# Mutating an antibody Fv against a HicA family toxin

The target was a type II toxin-antitoxin system HicA family toxin from Actinomycetes: MPVLVMAPLTSATMGEQWPSLRGRRMRAILERLCGDPVRREGSHCTFRSPKTGELFTFAYHDNREIRGHMVRRILVVDVGLKTEEARREAR

The starting Fv, numbered sequentially along each chain: VH: QVQLVQSGAEVKKPGASVKLSCKASGYKFTKYEIHWVRQAPGQSLEWLGWISPLLGIAQYSQKFQDRVTITRDTSARTSYMELSSLRSGDTAVYFCARRGDYDPGDFLSYWGKGTLVTVSS VL: DIQMTQSPDSLAVSLGERATINCKSSQSLLYKNLGKNFLAWYQQKPGQPPKVLIYWADKRASGVPDRFSASGSGTDFTLTISSLQAADVAVYYCHQNLNVPTTFGQGTKVEIK

Predicted complex (target, then binder):
Amino acid sequence: MPVLVMAPLTSATMGEQWPSLRGRRMRAILERLCGDPVRREGSHCTFRSPKTGELFTFAYHDNREIRGHMVRRILVVDVGLKTEEARREAR
Amino acid sequence: QVQLVQSGAEVKKPGASVKLSCKASGYKFTKYEIHWVRQAPGQSLEWLGWISPLLGIAQYSQKFQDRVTITRDTSARTSYMELSSLRSGDTAVYFCARRGDYDPGDFLSYWGKGTLVTVSS
Amino acid sequence: DIQMTQSPDSLAVSLGERATINCKSSQSLLYKNLGKNFLAWYQQKPGQPPKVLIYWADKRASGVPDRFSASGSGTDFTLTISSLQAADVAVYYCHQNLNVPTTFGQGTKVEIK
């Protein structure tokens, strides 16, 4: 009988790891997914999710680094993407 | 220069379906959602739904969700609205409309001229 | 759903006089994170699509004459035409875009007396 050898885990199979993004990159992703903001005021952009119809506010300066858990929250909770979709968008 | 050009008038019998088109020009088609709104003769405006052209995701008024389908073809820069199981109460002008940019907000800044659909025996 | 109720249903006003249209929403239209009301006013003439006049409850759209103004917050909103002209004969609609489904008032027909 063959012995199964467990492959080592990669970052792609570890569900808790998400890339950090700069605010500029995150804003570009949100503009692609949600269109133009409903409103811009300084570093604050309010978007409407095409998936939920709900408004959310993105308030990060372009050069500020957004940690991976916040990237996930914005894409999954605020925009409403499935986790797999959100991972693809964040890459 | 934003333009929304809608298909021509339709006459349908009860029980049929109709598929209307809205061709967009003068902007990046995938950047802004398109709404579909109808107006029966002498009546107010009634929202049917919208579509995100990039994602192809539509949301519908609960009143119409069983009968309406909104789609798009990004290469043709065109949105479509199909309404099935037509009845005389569906006689109306059907508009497409695009949201504004960030400055005026996502109110309906650009409208097509509308397509009259007449449902009669 | 947010219901939008306009008053009056129709209004006859002499040329040069003030026309006032009211709109009431069943829920507040104020989005707290922006401090702005998601309400617009549209003008519609026979055989034409609606044309946006007012965004954000009180901001005139580009190219709209100064005689059009609007105010209100929360649930009560007003459109005013300070000196009615023949070109202003139309039906006027308020419209909320805070929540899906986005909804319109029943309209107010403005005519010359």
């Amino acid at each position: 009988m063959p012995v199964l050898v467990m492959a080592p885990l990669t970052s792609a199979t570890m569900g808790e790891q998400w890339p950090s993004l700069r605010g500029r990159r995150m804003r570009a992703i949100l503009e692609r997914l949600c269109g133009d903001p409903v409103r811009r005021e300084g570093s604050h952009c309010t978007f409407r999710s095409p998936k939920t119809g709900e408004l959310f506010t993105f308030a990060y300066h372009d050069n500020r680094e957004i940690r991976g858990h916040m990237v996930r929250r914005i894409l999954v909770v605020d925009v409403g993407l499935k986790t797999e979709e959100a991972r693809r968008e964040a890459r | 220069q934003v333009q929304l050009v809608q298909s021509g008038a339709e006459v349908k019998k009860p029980g049929a379906s109709v598929k209307l088109s809205c061709k967009a020009s003068g902007y990046k088609f995938t950047k802004y959602e398109i709404h579909w709104v109808r107006q029966a003769p002498g009546q107010s405006l009634e929202w049917l739904g919208w579509i995100s052209p990039l994602l192809g995701i539509a949301q519908y008024s609960q009143k119409f969700q069983d009968r309406v389908t909104i789609t798009r073809d990004t290469s043709a820069r065109t949105s479509y609205m199909e309404l099935s199981s037509l009845r005389s109460g569906d006689t109306a002008v059907y508009f497409c409309a695009r949201r504004g940019d960030y400055d005026p907000g996502d109110f309906l800044s650009y409208w097509g001229k509308g397509t009259l659909v007449t449902v009669s025996s | 759903d947010i219901q939008m109720t306009q008053s009056p249903d129709s209004l006859a006003v002499s040329l040069g006089e003030r026309a006032t249209i009211n709109c009431k929403s069943s829920q507040s239209l104020l989005y707290k994170n922006l401090g702005k009301n998601f309400l617009a006013w549209y003008q519609q003439k026979p055989g034409q699509p609606p044309k946006v006049l007012i965004y954000w409850a009180d901001k005139r759209a580009s190219g709209v004459p100064d005689r059009f103004s609007a105010s209100g917050s929360g649930t009560d909103f007003t459109l005013t035409i300070s000196s009615l002209q023949a070109a202003d004969v139309a039906v006027y609609y308020c419209h909320q875009n805070l929540n899906v489904p986005t909804t319109f008032g029943q309209g107010t027909k403005v005519e010359i007396k």

All structures and binding effects here were computed with a model, and none were measured.

## Heavy S52F + I57F

With heavy S52F + I57F in place, the Fv was predicted to bind better, and this design became the parent. In CDR-H2, heavy Phe52 extended serine's contact with target Pro50 to Arg48 and Gly53, while heavy Phe57 added Pro50 to isoleucine's contact with Lys51. Aromatic rings stack well against proline, which may explain the pair's gain.

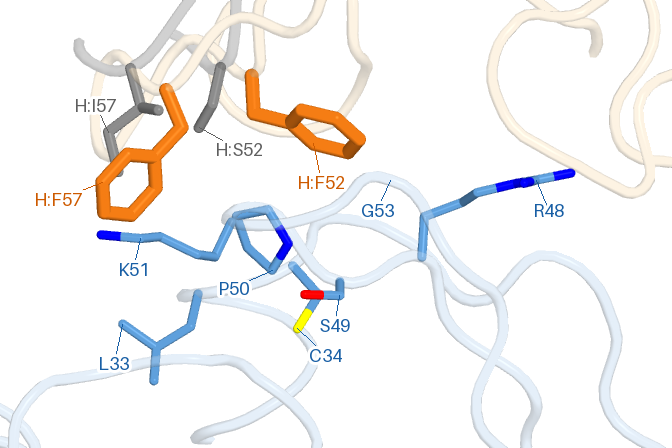
Heavy S52F + I57F near target Arg48, Pro50, Lys51 and Gly53, with old side chains gray, new ones orange and target residues blue. Dashes in these pictures mark polar contacts in a single prediction; the discussion ignores those that don't recur across predictions.

## Heavy F52S + F57V + Y102R

Introducing heavy F52S + F57V + Y102R brought a decline in predicted binding. Heavy Ser52 only grazed target Pro50, and heavy Val57 kept just Lys51. In CDR-H3, Arg102 lost tyrosine's packing against target Pro37, Arg39 and Arg40, so both loops gave up contact.

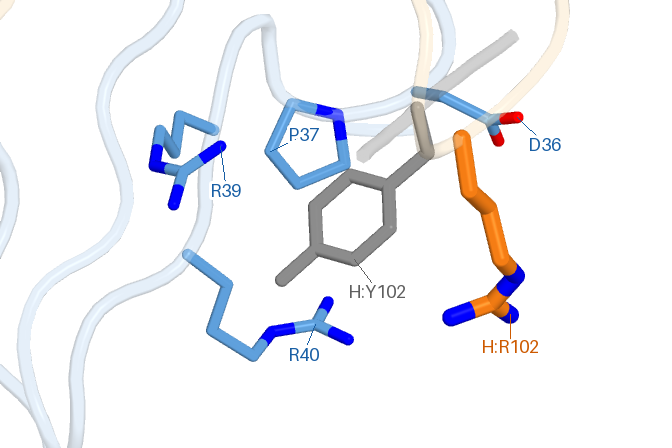
Heavy Y102R near target Pro37, Arg39 and Arg40.

## Heavy F52G + F57D + light Y31M

On making heavy F52G + F57D + light Y31M, predicted binding fell sharply. Heavy Gly52 made no lasting contact, and heavy Asp57 traded packing for a salt bridge to target Lys51. In CDR-L1, Met31 kept target Leu55 but lost Thr46 and tyrosine's hydrogen bond to Thr57. The salt bridge apparently could not offset three missing rings.

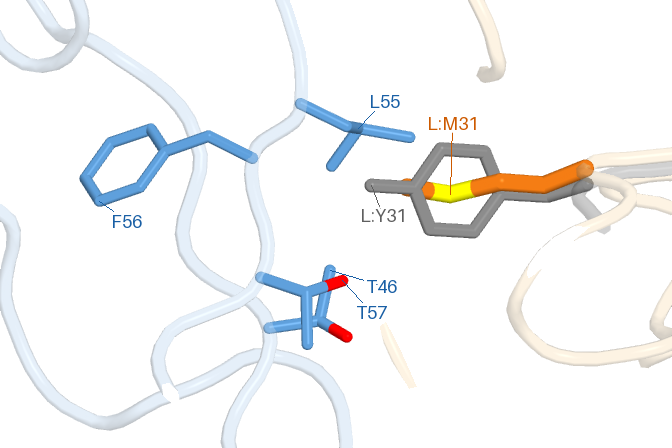
Light Y31M near target Thr46, Leu55 and Thr57.

## Heavy F57V + light W56Y + L98Q

For heavy F57V + light W56Y + L98Q, the modelled interface bound far worse. Heavy Val57 lost target Lys51, light Tyr56 in CDR-L2 shifted from target Val38 to Arg39, and light Gln98 in CDR-L3 gained a backbone hydrogen bond to target Arg48. Reduced hydrophobic packing may have outweighed that bond.

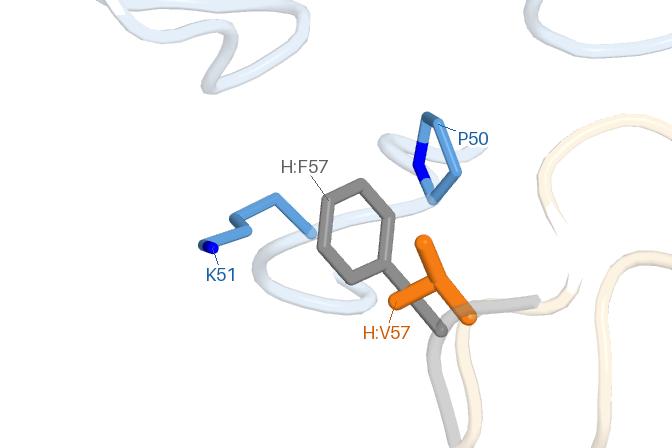
Heavy F57V near target Pro50 and Lys51.

## Heavy Y102E + light N97E

The sequence containing heavy Y102E + light N97E was predicted to bind more loosely. Although glutamate might seem suited to target Arg39 and Arg40, heavy Glu102 lost tyrosine's contacts and formed no stable replacement. Light position 97 kept its backbone hydrogen bond to target Arg48.

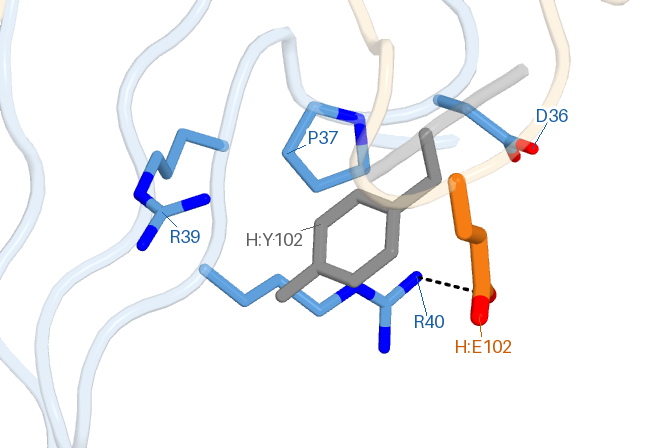
Heavy Y102E near target Pro37, Arg39 and Arg40.

## Heavy R99M + light L98W

With heavy R99M + light L98W, predicted binding was far worse. The complex could not be modelled reliably, leaving the new contacts unknown. Methionine cannot reproduce heavy Arg99's side-chain hydrogen bonds to the backbone of target Asp36 and Pro37, and tryptophan might have crowded the spot where light Leu98 brushed target Arg48 and Leu55.

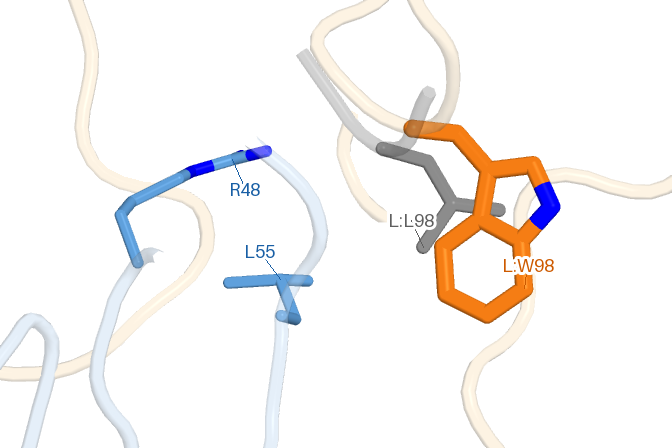
Light L98W laid onto the parent's pose, near target Arg48 and Leu55.

## Heavy W50H + R99Y + D106H + light N97W

Introducing heavy W50H + R99Y + D106H + light N97W lowered predicted binding. Heavy His50 lost tryptophan's packing against target Arg48 and Gly53. Heavy His106 took over the hydrogen bonds to target Asp36 and Pro37 that heavy Tyr99 no longer made, but gave up the Arg48 salt bridge. Light Trp97 kept the backbone bond to target Arg48.

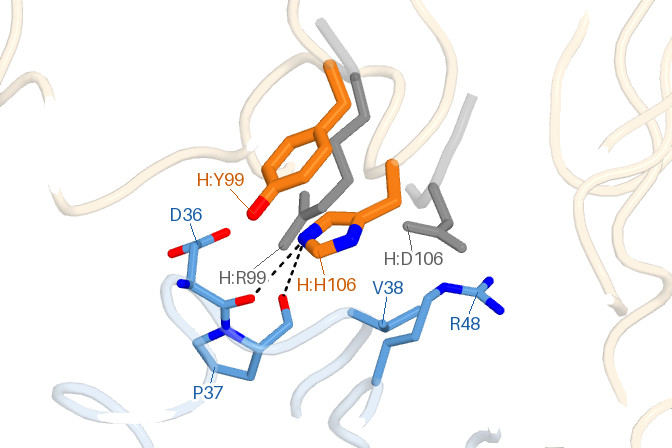
Heavy D106H + R99Y near target Asp36, Pro37, Val38 and Arg48.

## Heavy F57Y + light L34T

On making heavy F57Y + light L34T, predicted binding went down. Heavy Tyr57 preserved the ring's packing and added a hydrogen bond to target Glu85. Light Thr34 kept target Arg39 but lost leucine's contact with Thr46, a possible cause, although neither mutation was tested alone.

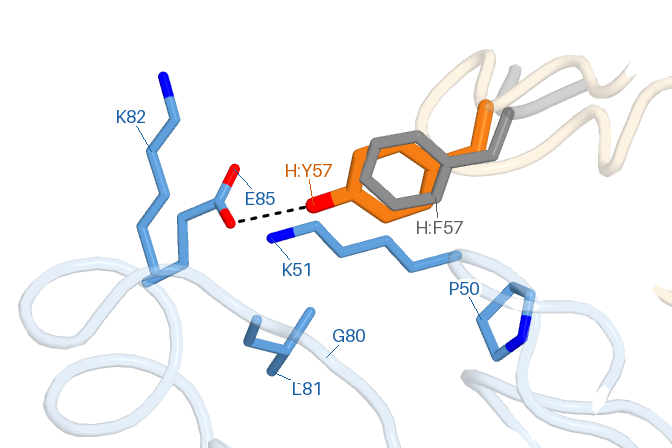
Heavy F57Y near target Pro50, Lys51 and Glu85.

## Heavy Y32F + F52W + light F38Y + L98V

For heavy Y32F + F52W + light F38Y + L98V, modelled binding was much weaker. Heavy Phe32, lacking a hydroxyl, lost the hydrogen bond to target Asp36. Bulkier heavy Trp52 reached target Leu33 through Gly35 but left Arg48 and Gly53, while heavy Gln59 lost its bonds to the target backbone. Light Tyr38 lost target Val38, and light Val98 remained peripheral.

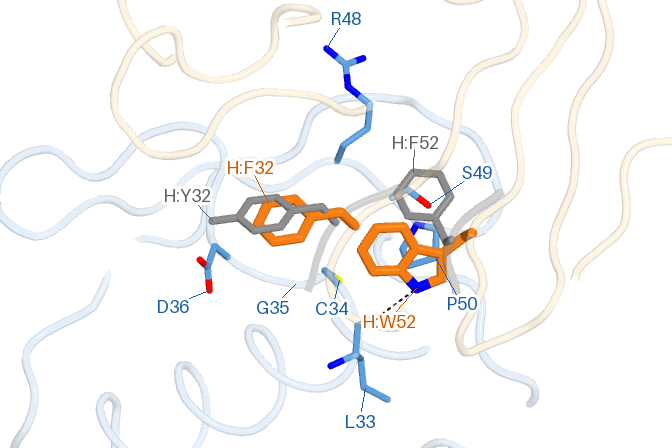
Heavy F52W + Y32F near target Leu33, Asp36 and Pro50.

## Heavy F57V + Y102E

The sequence containing heavy F57V + Y102E was expected to bind less tightly. Heavy Val57 still touched target Pro50 and Lys51, but heavy Glu102 merely brushed target Val38, leaving tyrosine's contacts unreplaced.

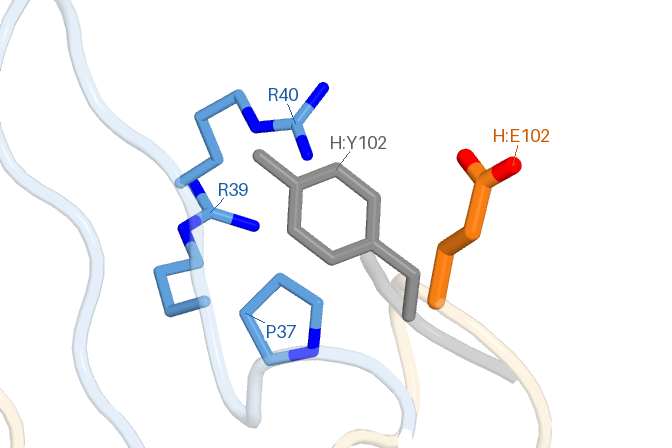
Heavy Y102E near target Pro37, Arg39 and Arg40.

## Heavy W50Q + F52I

With heavy W50Q + F52I, the Fv was predicted to bind far worse. Heavy Gln50 held no contact, and heavy Ile52 lay against target Cys34 and Pro50. Both had let go of target Arg48 and Gly53, suggesting that this surface favored broad, flat side chains.

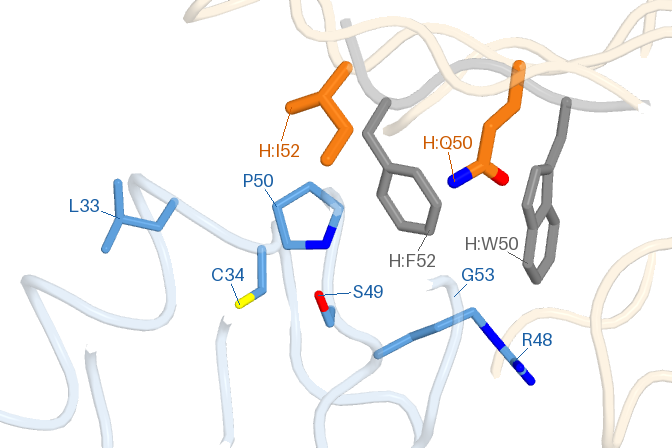
Heavy F52I + W50Q near target Cys34, Arg48, Pro50 and Gly53.

## Heavy F57V + Y102E + light K36L + F38V

Introducing heavy F57V + Y102E + light K36L + F38V produced essentially no shift in predicted binding, and the parent was retained. Heavy Val57 touched only target Lys51, but heavy Glu102 now formed a salt bridge with target Arg40. Light Leu36 removed a positive charge beside target Arg39, while light Val38 lost most of phenylalanine's packing. Since the heavy pair alone had fared worse, the light pair evidently compensated, perhaps by easing repulsion.

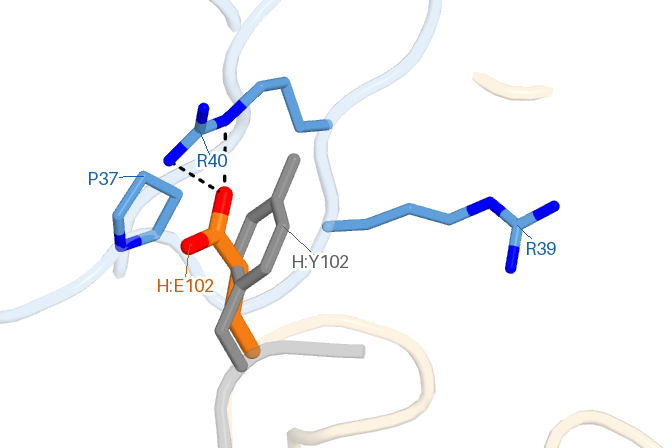
Heavy Y102E near target Arg39 and Arg40.

## Heavy Y102R + G105R + light L34S + V100I

On making heavy Y102R + G105R + light L34S + V100I, predicted binding dropped steeply. Heavy Arg102 lost tyrosine's contacts, light Ser34 lost target Thr46, and light Ile100 only skimmed target Gly53. Heavy Arg105 packed against target Val38, but replacing glycine may have strained CDR-H3.

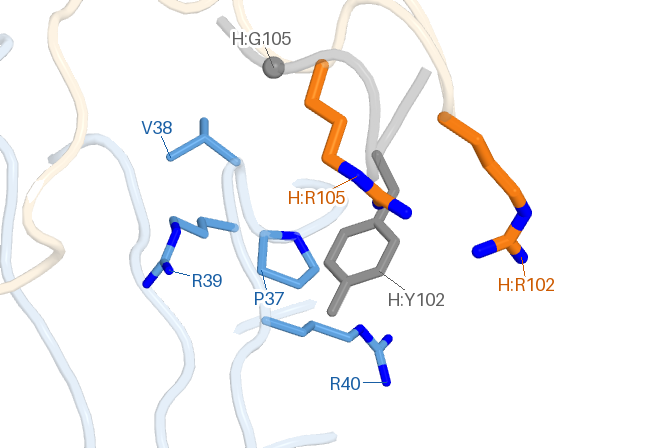
Heavy Y102R + G105R near target Val38, Arg39 and Arg40.

## Heavy L54Y + D103N + light T102W

For heavy L54Y + D103N + light T102W, the modelled interface bound better, making this the new parent. Heavy Tyr54 kept leucine's packing against target Arg32 and Leu33 and added a hydrogen bond to Arg32, plausibly contributing to the gain. Heavy Asn103 exchanged a salt bridge with target Arg39 for a hydrogen bond, and light Trp102 just reached target Arg48.

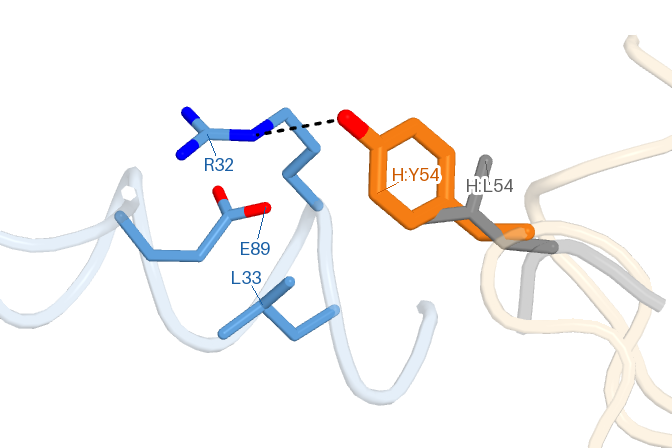
Heavy L54Y near target Arg32, Leu33 and Glu89.

## Heavy R99N + G105R + light F38M

The sequence containing heavy R99N + G105R + light F38M was predicted to bind far more loosely. Shorter heavy Asn99 lost the backbone of target Asp36 and Pro37. Heavy Arg105 hydrogen-bonded to Asp36 instead, but heavy Tyr32 lost its hold there, and light Met38 lost target Val38. A relocated arginine seemed a poor substitute.

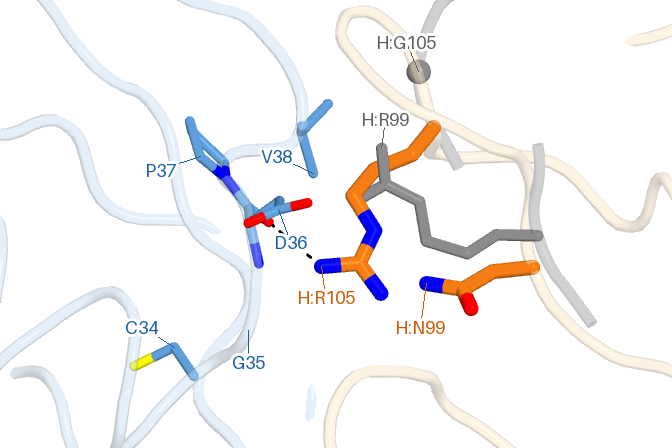
Heavy G105R + R99N near target Asp36, Pro37 and Val38.

## Heavy K31R + E33I + Y102R + light N97P

With heavy K31R + E33I + Y102R + light N97P, predicted binding improved, and this design became the parent. In CDR-H1, Ile33 packed against target Pro50, where glutamate had made no lasting contact, and heavy Trp50 also engaged that proline. This hydrophobic cluster may have offset losses: heavy Arg31 gave up lysine's salt bridge with target Asp36 to rest against Glu31, and heavy Arg102 lost target Arg40. Light Pro97 preserved the backbone bond to target Arg48.

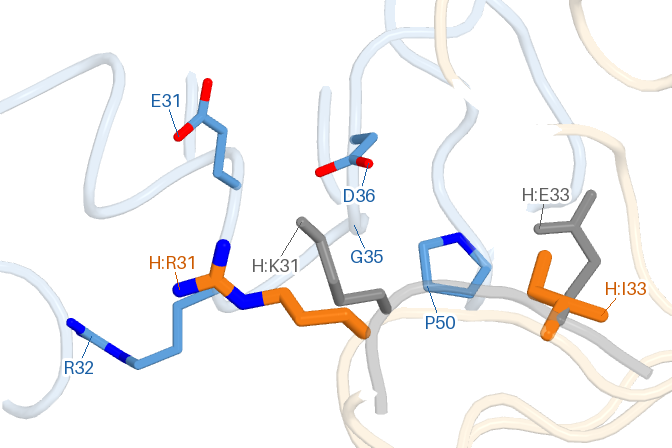
Heavy K31R + E33I near target Glu31, Asp36 and Pro50.

## Heavy R31Q + R102Y + light L34D

Introducing heavy R31Q + R102Y + light L34D caused a large decline in predicted binding. Neither heavy Gln31 nor heavy Tyr102 held a contact. Light Asp34 left target Arg39 and Thr46, forming a salt bridge with Arg27 near the like-charged Asp62. Such different neighbors suggested that the Fv had shifted its pose.

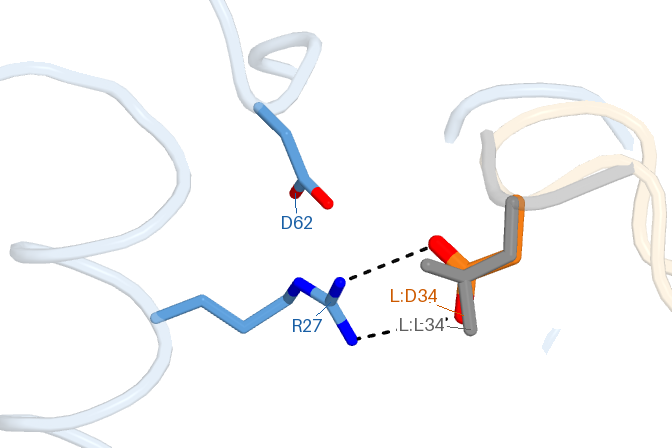
Light L34D near target Arg27 and Asp62, with the parent laid onto the new pose.

## What the predictions favor

The best design carried heavy K31R + E33I + S52F + L54Y + I57F + Y102R + D103N and light N97P + T102W. It was predicted to bind far better than the starting Fv, with a confidently modelled interface.

Its sequence: VH: QVQLVQSGAEVKKPGASVKLSCKASGYKFTRYIIHWVRQAPGQSLEWLGWIFPYLGFAQYSQKFQDRVTITRDTSARTSYMELSSLRSGDTAVYFCARRGDRNPGDFLSYWGKGTLVTVSS VL: DIQMTQSPDSLAVSLGERATINCKSSQSLLYKNLGKNFLAWYQQKPGQPPKVLIYWADKRASGVPDRFSASGSGTDFTLTISSLQAADVAVYYCHQPLNVPWTFGQGTKVEIK

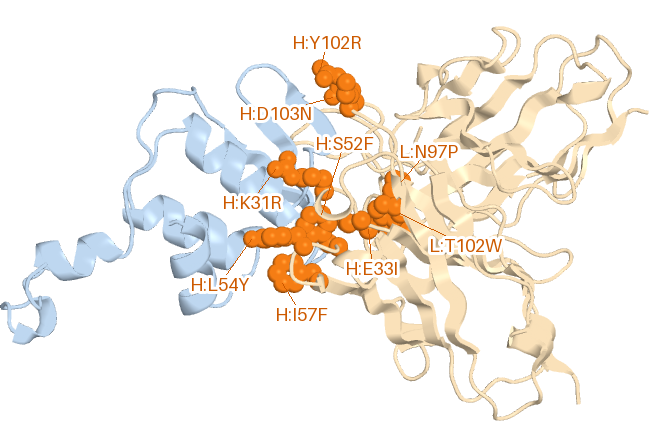
The final complex, with the target pale blue, the binder pale orange and side chains differing from the start as orange spheres.

Because mutations came in groups, individual preferences remain inferences. The predictions favor surrounding target Pro50 with hydrophobic, mostly aromatic side chains: heavy Ile33, Trp50, Phe52 and Phe57. Nearby, heavy Tyr54 supplies both packing and hydrogen bonds to target Arg32 and Glu89.

Target Asp36 and Pro37 appear to need well-placed hydrogen-bond donors, provided by heavy Tyr32 and Arg99. Target Arg48 pairs with an acid, heavy Asp106, and with the backbone of light residues 97 and 98. The patch formed by target Val38, Arg39, Thr46 and Leu55 suits the large nonpolar surfaces of light Tyr31, Leu34, Phe38 and Trp56. Heavy position 102 is less settled, since arginine appeared in both improved and weakened designs.

The predictions argue against replacing heavy Trp50, Phe52 or Arg99, putting arginine at heavy 105, or making light 34 small and polar. Above all, they discourage trading established packing for a charge merely because an opposite charge lies nearby.